User: The target is a YlxR family protein from Actinomycetaceae: MVRTCVGCSRRALRADLIRVVVSKDGVCTVDPTSAQPGRGAWIHPDPTCIETARKRRAFQRALSCEDDIDAHMWDQLGQVASSRAHSALVE

The starting binder is a nanobody: QWQLVESGGGLVQAGGSLRLSCTASGFTIRNDGTGWYRQTAGNEREWVAFISSEGIIWYADSVKGRFTISRDNAKNTVYLQMNSLKPEDTAVYYCATLHIEGSTVNPYWGQGTPVTVSS

Modelled complex:
């Protein structure tokens, strides 16, 4: 199964991406097991993709998250990326 | 024209140290995040360390405590200090930036600097 990374806009295997979900209240959170209900978006476990998504508000656009995404979510994404270090950048 | 040039690679014995440099020309390196990546033959590139435009730093778990990324804005250069090197650190090391300008995202890669760690 293939998904598009919201950071770099490239397609990747779903297993290679991190899922972020949005609640009905507009709160976006990391879904590390990809098992949580709700709408999801996908991002590479790569700080470049994460930083791009933060600066360009990619999750707000993709999931309609509230404008203020909690700093904890960004920290959690970074921690997952550190353990799963894969490049998302296109040559 | 915008370029990144890596230098500082070479041959080193296990346990040794190297310092890699990534110098930007044609743009200001501080304005964007910069990452170090490495690649072995037949494998995809793997990110190793990242420093954001705001100075936030991440490391891959495989290098935490051994590698240190830093930036010298006056020299338009990002460094990777690699200590306690292991044979599994052998790779071609690349620096990369994802230059963001308005709605445009432009990836820039260096040509790479090879690092060989002998046992």
């Amino acid at each position: 199964m293939v998904r598009t990374c919201v950071g770099c806009s490239r397609r990747a295997l779903r297993a290679d991406l991190i899922r972020v979900v949005v609640s009905k209240d507009g709160v976006c959170t990391v879904d590390p097991t990809s098992a949580q209900p709700g709408r999801g978006a996908w991002i590479h476990p790569d700080p470049t993709c994460i930083e791009t998504a933060r600066k360009r508000r990619a999750f707000q656009r993709a999931l309609s998250c509230e404008d203020d995404i909690d700093a904890h979510m960004w920290d959690q994404l970074g921690q997952v990326a550190s353990s799963r270090a894969h490049s998302a950048l296109v040559e | 024209q915008w370029q990144l040039v890596e230098s500082g690679g070479g041959l080193v014995q296990a346990g040794g140290s190297l310092r890699l440099s990534c110098t930007a020309s044609g743009f200001t390196i501080r304005n964007d995040g910069t990452g170090w990546y490495r690649q072995t033959a037949g494998n995809e590139r793997e990110w190793v360390a990242f420093i954001s435009s705001e100075g936030i730093i991440w490391y891959a778990d495989s290098v935490k405590g051994r590698f240190t990324i830093s930036r010298d804005n006056a020299k338009n250069t990002v460094y990777l200090q690699m200590n306690s090197l292991k044979p599994e650190d052998t790779a071609v090391y690349y620096c990369a930036t994802l230059h963001i300008e308005g709605s445009t995202v432009n990836p820039y890669w260096g040509q790479g600097t090879p690092v060989t760690v002998s046992s």

Where do they meet?

Model: Numbering each chain sequentially, without an antibody scheme, the nanobody's CDRs and framework cover two partly helical target stretches, around Pro45 to Arg56 and Trp74 to Leu89. All structures and outcomes here are computed, not measured, so real binding may differ.

User: The starting binder is our reference. Its CDR2 Trp58 rests against target Pro47 and Gly78. Does W58N damage the interface?

Model: Yes, predicted binding suffers badly. No reliable pose emerges, perhaps because small, polar asparagine cannot cover that patch.

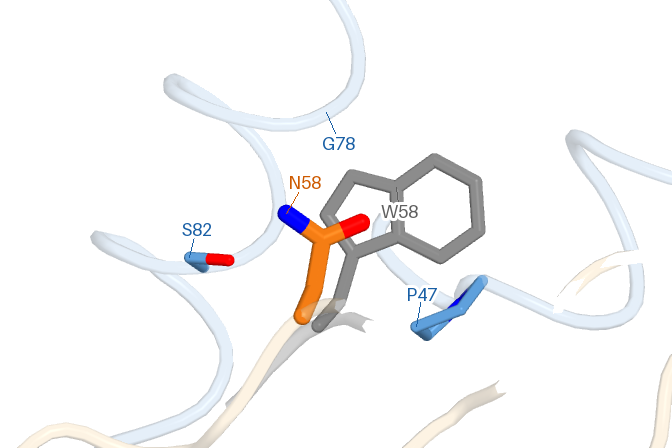
W58N beside target Pro47, Gly78 and Ser82, with the old side chain gray, the new orange and target residues blue. These views use one predicted model apiece and draw its polar contacts as dashes; a bond that most other predictions lack is treated as absent in the text.

User: CDR3 Ile100 touches target Thr52 and Arg56. With I100F, is binding predicted to drop?

Model: No, it's predicted to stay level. The ring also reaches target Lys55, but framework hydrogen bonds disappear, possibly offsetting that.

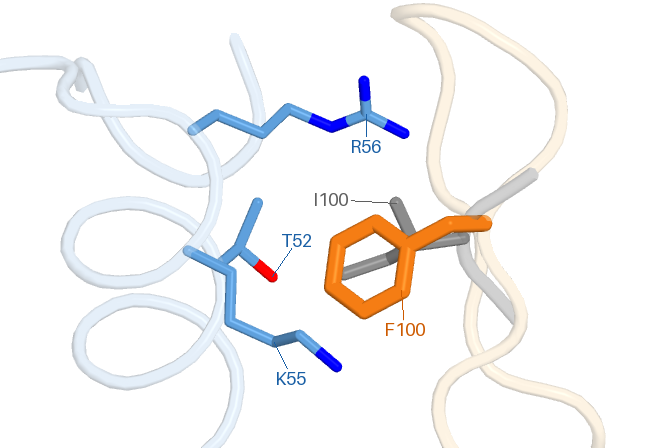
I100F with target Thr52, Lys55 and Arg56.

User: The backbone of CDR3 Ser103 hydrogen-bonds to target Arg56. Is S103Y an improvement?

Model: No, modelled binding is neither better nor worse. Tyrosine loses that bond and only grazes target Arg56 and Arg61, so the bond seems dispensable.

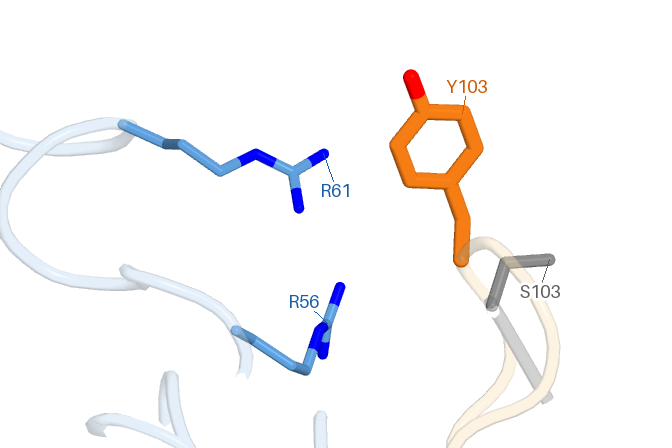
S103Y near target Arg56 and Arg61.

User: CDR2 Phe50 lies against target Pro47, Thr48 and Glu51. Would you keep F50L or drop it?

Model: Drop it; predicted binding falls sharply. No dependable pose remains. Leucine is hydrophobic too, so the ring's broad, flat face probably matters against this helix.

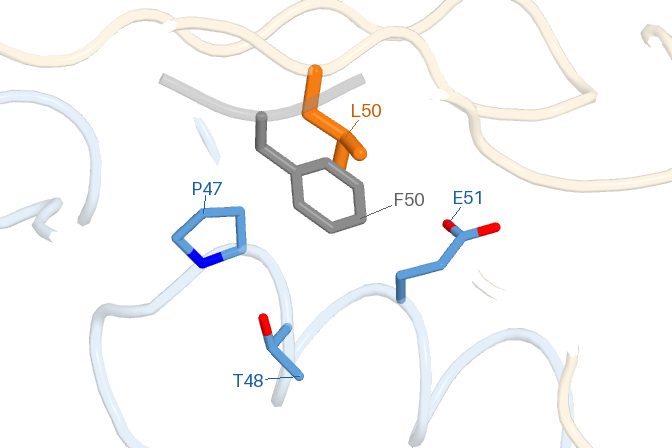
F50L with target Pro47, Thr48 and Glu51.

User: Back at binder Ser103, bonded to target Arg56, what does S103W do to the complex's strength?

Model: Nothing notable is predicted. Tryptophan retains the backbone bond and leans on target Arg61, a contact apparently too peripheral to help.

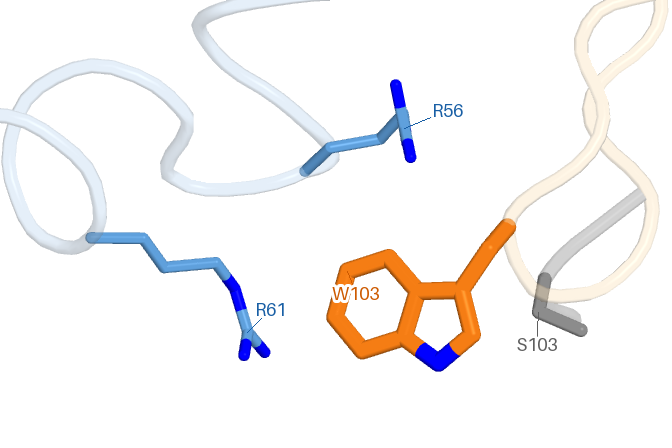
S103W beside target Arg56 and Arg61.

User: CDR1 Asn31 only brushes target Lys55. Does the N31E mutant lose affinity?

Model: No, predicted affinity is preserved. Glutamate bonds to that lysine through its backbone, without a salt bridge, so its charge probably adds little.

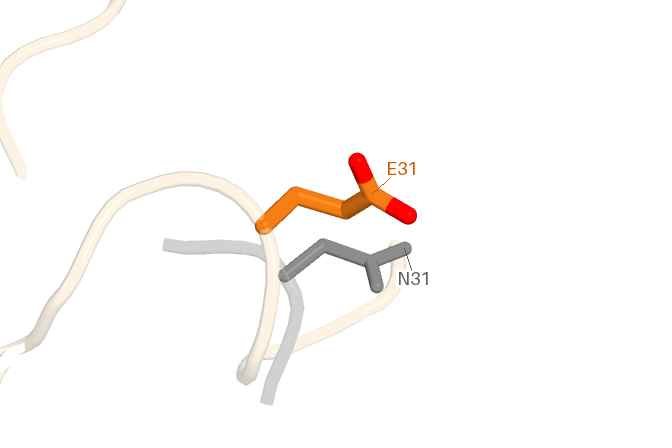
N31E, with no target residue close enough to draw.

User: Binder Trp58 covers target Pro47 and Gly78, while CDR3 Val105 meets target Arg56 and CDR3 Pro107 grazes target Val90. Does W58T+V105Q+P107Y damage the interface?

Model: No, binding likely holds. Threonine skims target Ser82, glutamine target Gly7 and Cys8, and tyrosine target Cys8 and Cys49. These faint contacts don't explain why losing tryptophan is tolerated here, unlike in W58N.

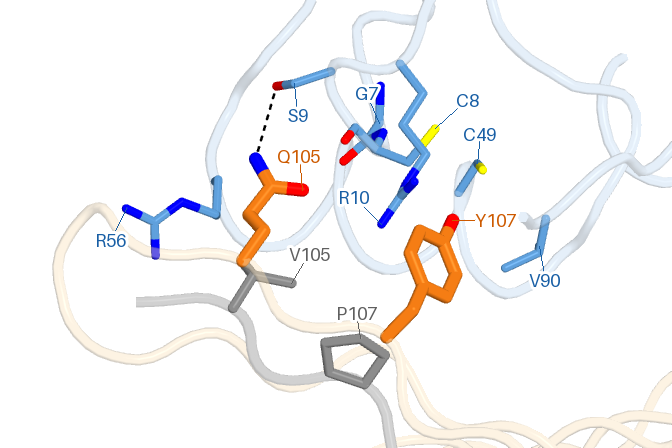
V105Q+P107Y near target Gly7, Cys8, Cys49, Arg56 and Val90.

User: CDR3 Leu98 contacts target Thr48 and Leu89. Assuming L98I is introduced, does binding drop?

Model: No, it's expected to stay level. Isoleucine touches the same residues, plausibly because its size and hydrophobicity match leucine's.

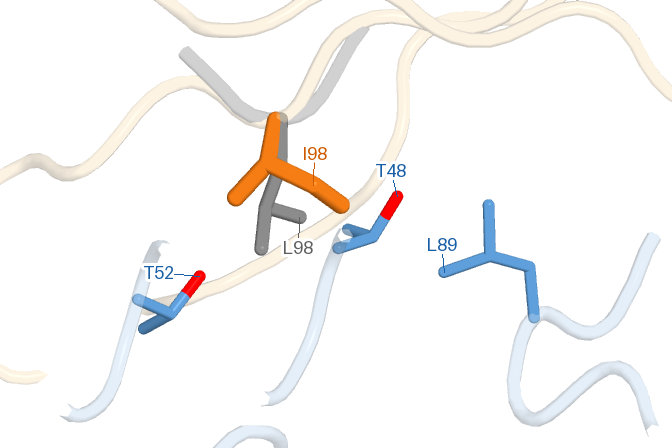
L98I with target Thr48, Thr52 and Leu89.

User: CDR2 Glu54 forms a salt bridge with target Arg54 but sits near the target's like-charged Glu51. Does E54Y improve binding?

Model: No, it's a predicted regression. The pose becomes uncertain; losing the salt bridge or adding bulk may outweigh any relief from repulsion.

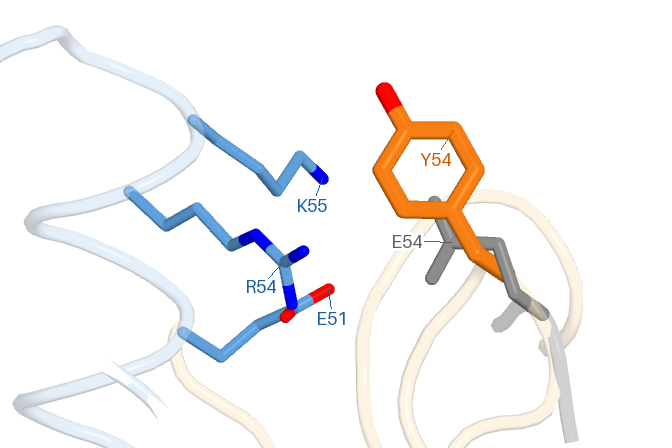
E54Y beside target Glu51, Arg54 and Lys55.

User: CDR2 Tyr59 makes a backbone hydrogen bond to target Ser82. Keep Y59F or drop it?

Model: Either way; computed binding doesn't shift. The bond persists, as it needs no side-chain hydroxyl. The starting binder remains the reference.

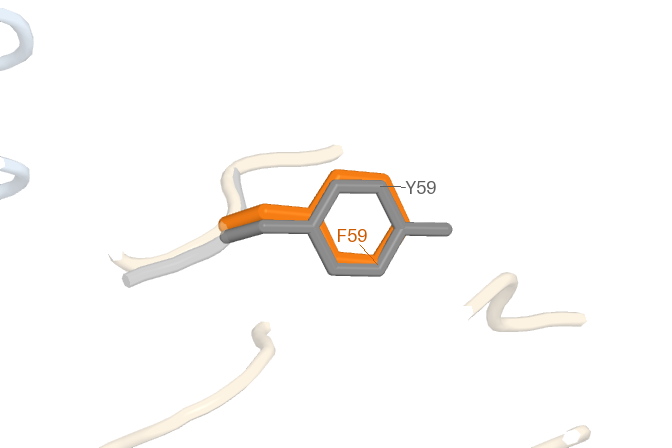
Y59F, with no target residue within drawing range.

User: Returning to binder Leu98, against target Thr48 and Leu89, what does L98V do to the complex?

Model: It's predicted to strengthen it, and this mutant becomes the reference. Valine nestles against target Thr48, Glu51 and Thr52, while binder Tyr37, Ser53 and Val105 gain hydrogen bonds. Since isoleucine is also beta-branched and brings no gain, valine's smaller size probably lets the helix settle closer.

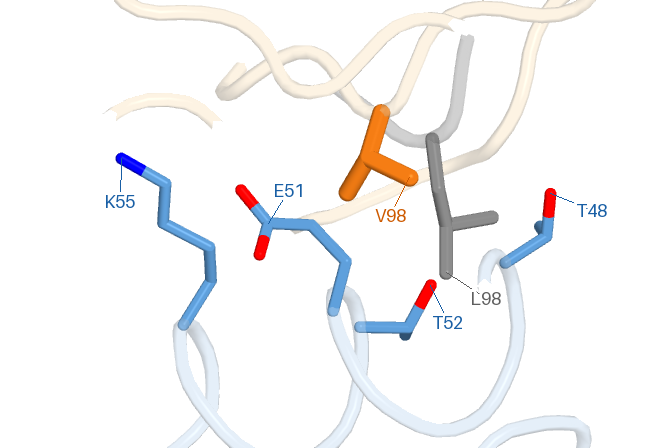
L98V, with the old binder overlaid on the new pose, near target Thr48, Glu51, Thr52 and Lys55.

User: CDR3 Ala96 scarcely reaches target Thr48. Does A96Y cost affinity?

Model: Yes, predicted affinity is lost. Tyrosine presses on that threonine, but hydrogen bonds vanish from binder Tyr37 to the target Thr48 backbone and from binder Ser53 to target Lys55. Its bulk may disturb the fit.

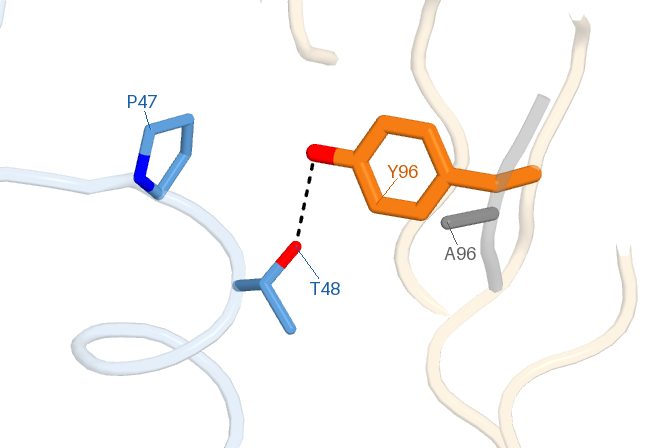
A96Y with target Pro47 and Thr48.

User: Binder Trp58 still lies on target Pro47 and Gly78. Would W58Y harm the interface?

Model: No, it likely benefits binding, and joins L98V in the reference. In a shifted pose, tyrosine keeps both contacts, adds target Ile50 and Glu51, and hydrogen-bonds to target Glu51 and Arg54. A smaller ring with a polar tip seems to suit this nonpolar patch with charged edges.

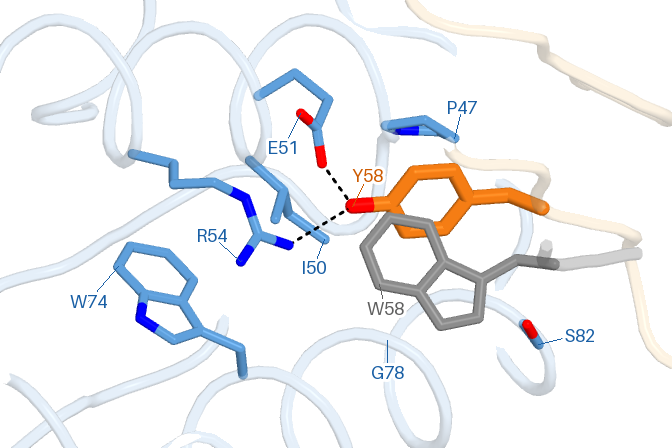
W58Y among target Pro47, Ile50, Glu51, Arg54 and Gly78.

User: In this reference, binder Tyr59 bonds to target Ser82, binder Ile100 touches target Thr52, and binder Pro107 touches target Leu89. With Y59L+I100E+P107V, is binding predicted to drop?

Model: No, it's predicted to rise, so all three carry forward. Leucine keeps the backbone bond, glutamate grazes target Lys55, and valine meets target Thr48. The pose moves again, and the backbones of binder Asn31 and Gly33 gain hydrogen bonds to target Lys55 and Glu51, respectively. That reseating may explain the gain, but no single mutation can be credited.

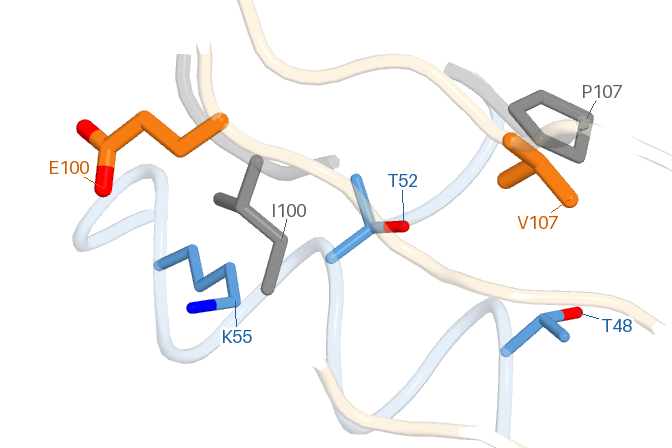
I100E+P107V, with the old binder overlaid on the new pose, near target Thr48, Thr52 and Lys55.

User: Binder Phe50 covers target Pro47, Thr48 and Glu51; binder Ser52 and Ala96 lightly touch target Glu51 and Thr48, respectively. Is F50R+S52K+A96S an improvement?

Model: No, a large regression is predicted, with no trustworthy pose. Given F50L, losing the ring is a plausible cause, though the added charges or the serine could contribute.

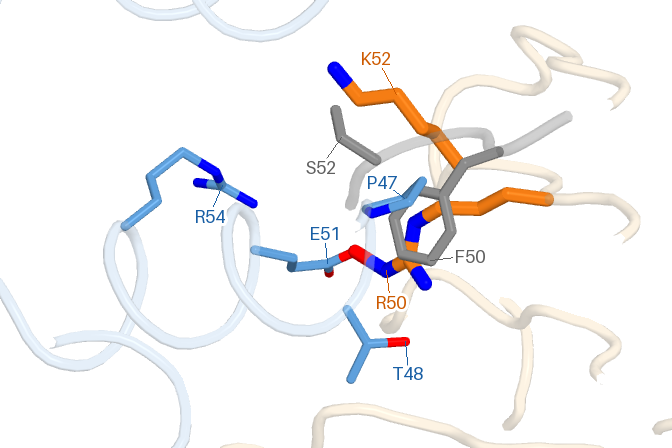
F50R+S52K beside target Pro47, Thr48, Glu51 and Arg54.

User: Binder Asn31 bonds to target Lys55, binder Ser53 bonds to target Glu51, and binder Tyr58 covers target Pro47, Ile50 and Gly78. Would you keep N31S+S53D+Y58K?

Model: Drop it; modelled binding suffers greatly. Serine only brushes target Lys55, and lysine hardly reaches target Gly78 and Ser82. Aspartate forms salt bridges with target Arg54 and Lys55 but sits near the target's negative Glu51. Repulsion and lost packing may both hurt, though their shares can't be separated.

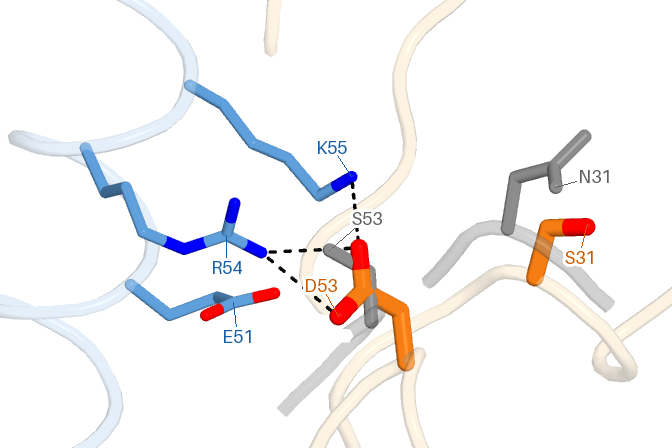
N31S+S53D with target Glu51, Arg54 and Lys55.

User: Which design ranks highest overall?

Model: The one carrying W58Y+Y59L+L98V+I100E+P107V, predicted to bind far better than the start, with a confidently modelled interface: QWQLVESGGGLVQAGGSLRLSCTASGFTIRNDGTGWYRQTAGNEREWVAFISSEGIIYLADSVKGRFTISRDNAKNTVYLQMNSLKPEDTAVYYCATVHEEGSTVNVYWGQGTPVTVSS

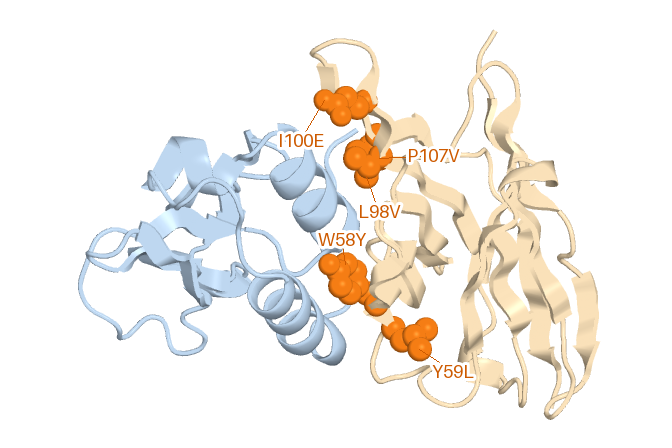
The final complex, with the target pale blue, the binder pale orange and side chains differing from the start as orange spheres.

User: What does this target want from a binder?

Model: The predictions favor close packing along the target helix from Pro47 to Arg56. On the binder, that means aromatic Phe50, preferably tyrosine at 58, compact valine at 98 and a small residue at 96. Binder Ser53 supplies neutral hydrogen bonding to target Glu51, and binder Glu54 is best kept beside target Arg54. Framework Tyr37, Trp47, Asp61 and Trp109 extend the interface, though no mutant tests them. Binder Leu59, Glu100 and Val107 are favored as a set, while larger rings at 100 or 103 add little.

The predictions disfavor replacing the binder's Phe50 ring, putting asparagine at 58, or putting tyrosine at 54 or 96. They also caution against new charges at binder positions 50, 52, 53 and 58, though that evidence comes only from combined mutations.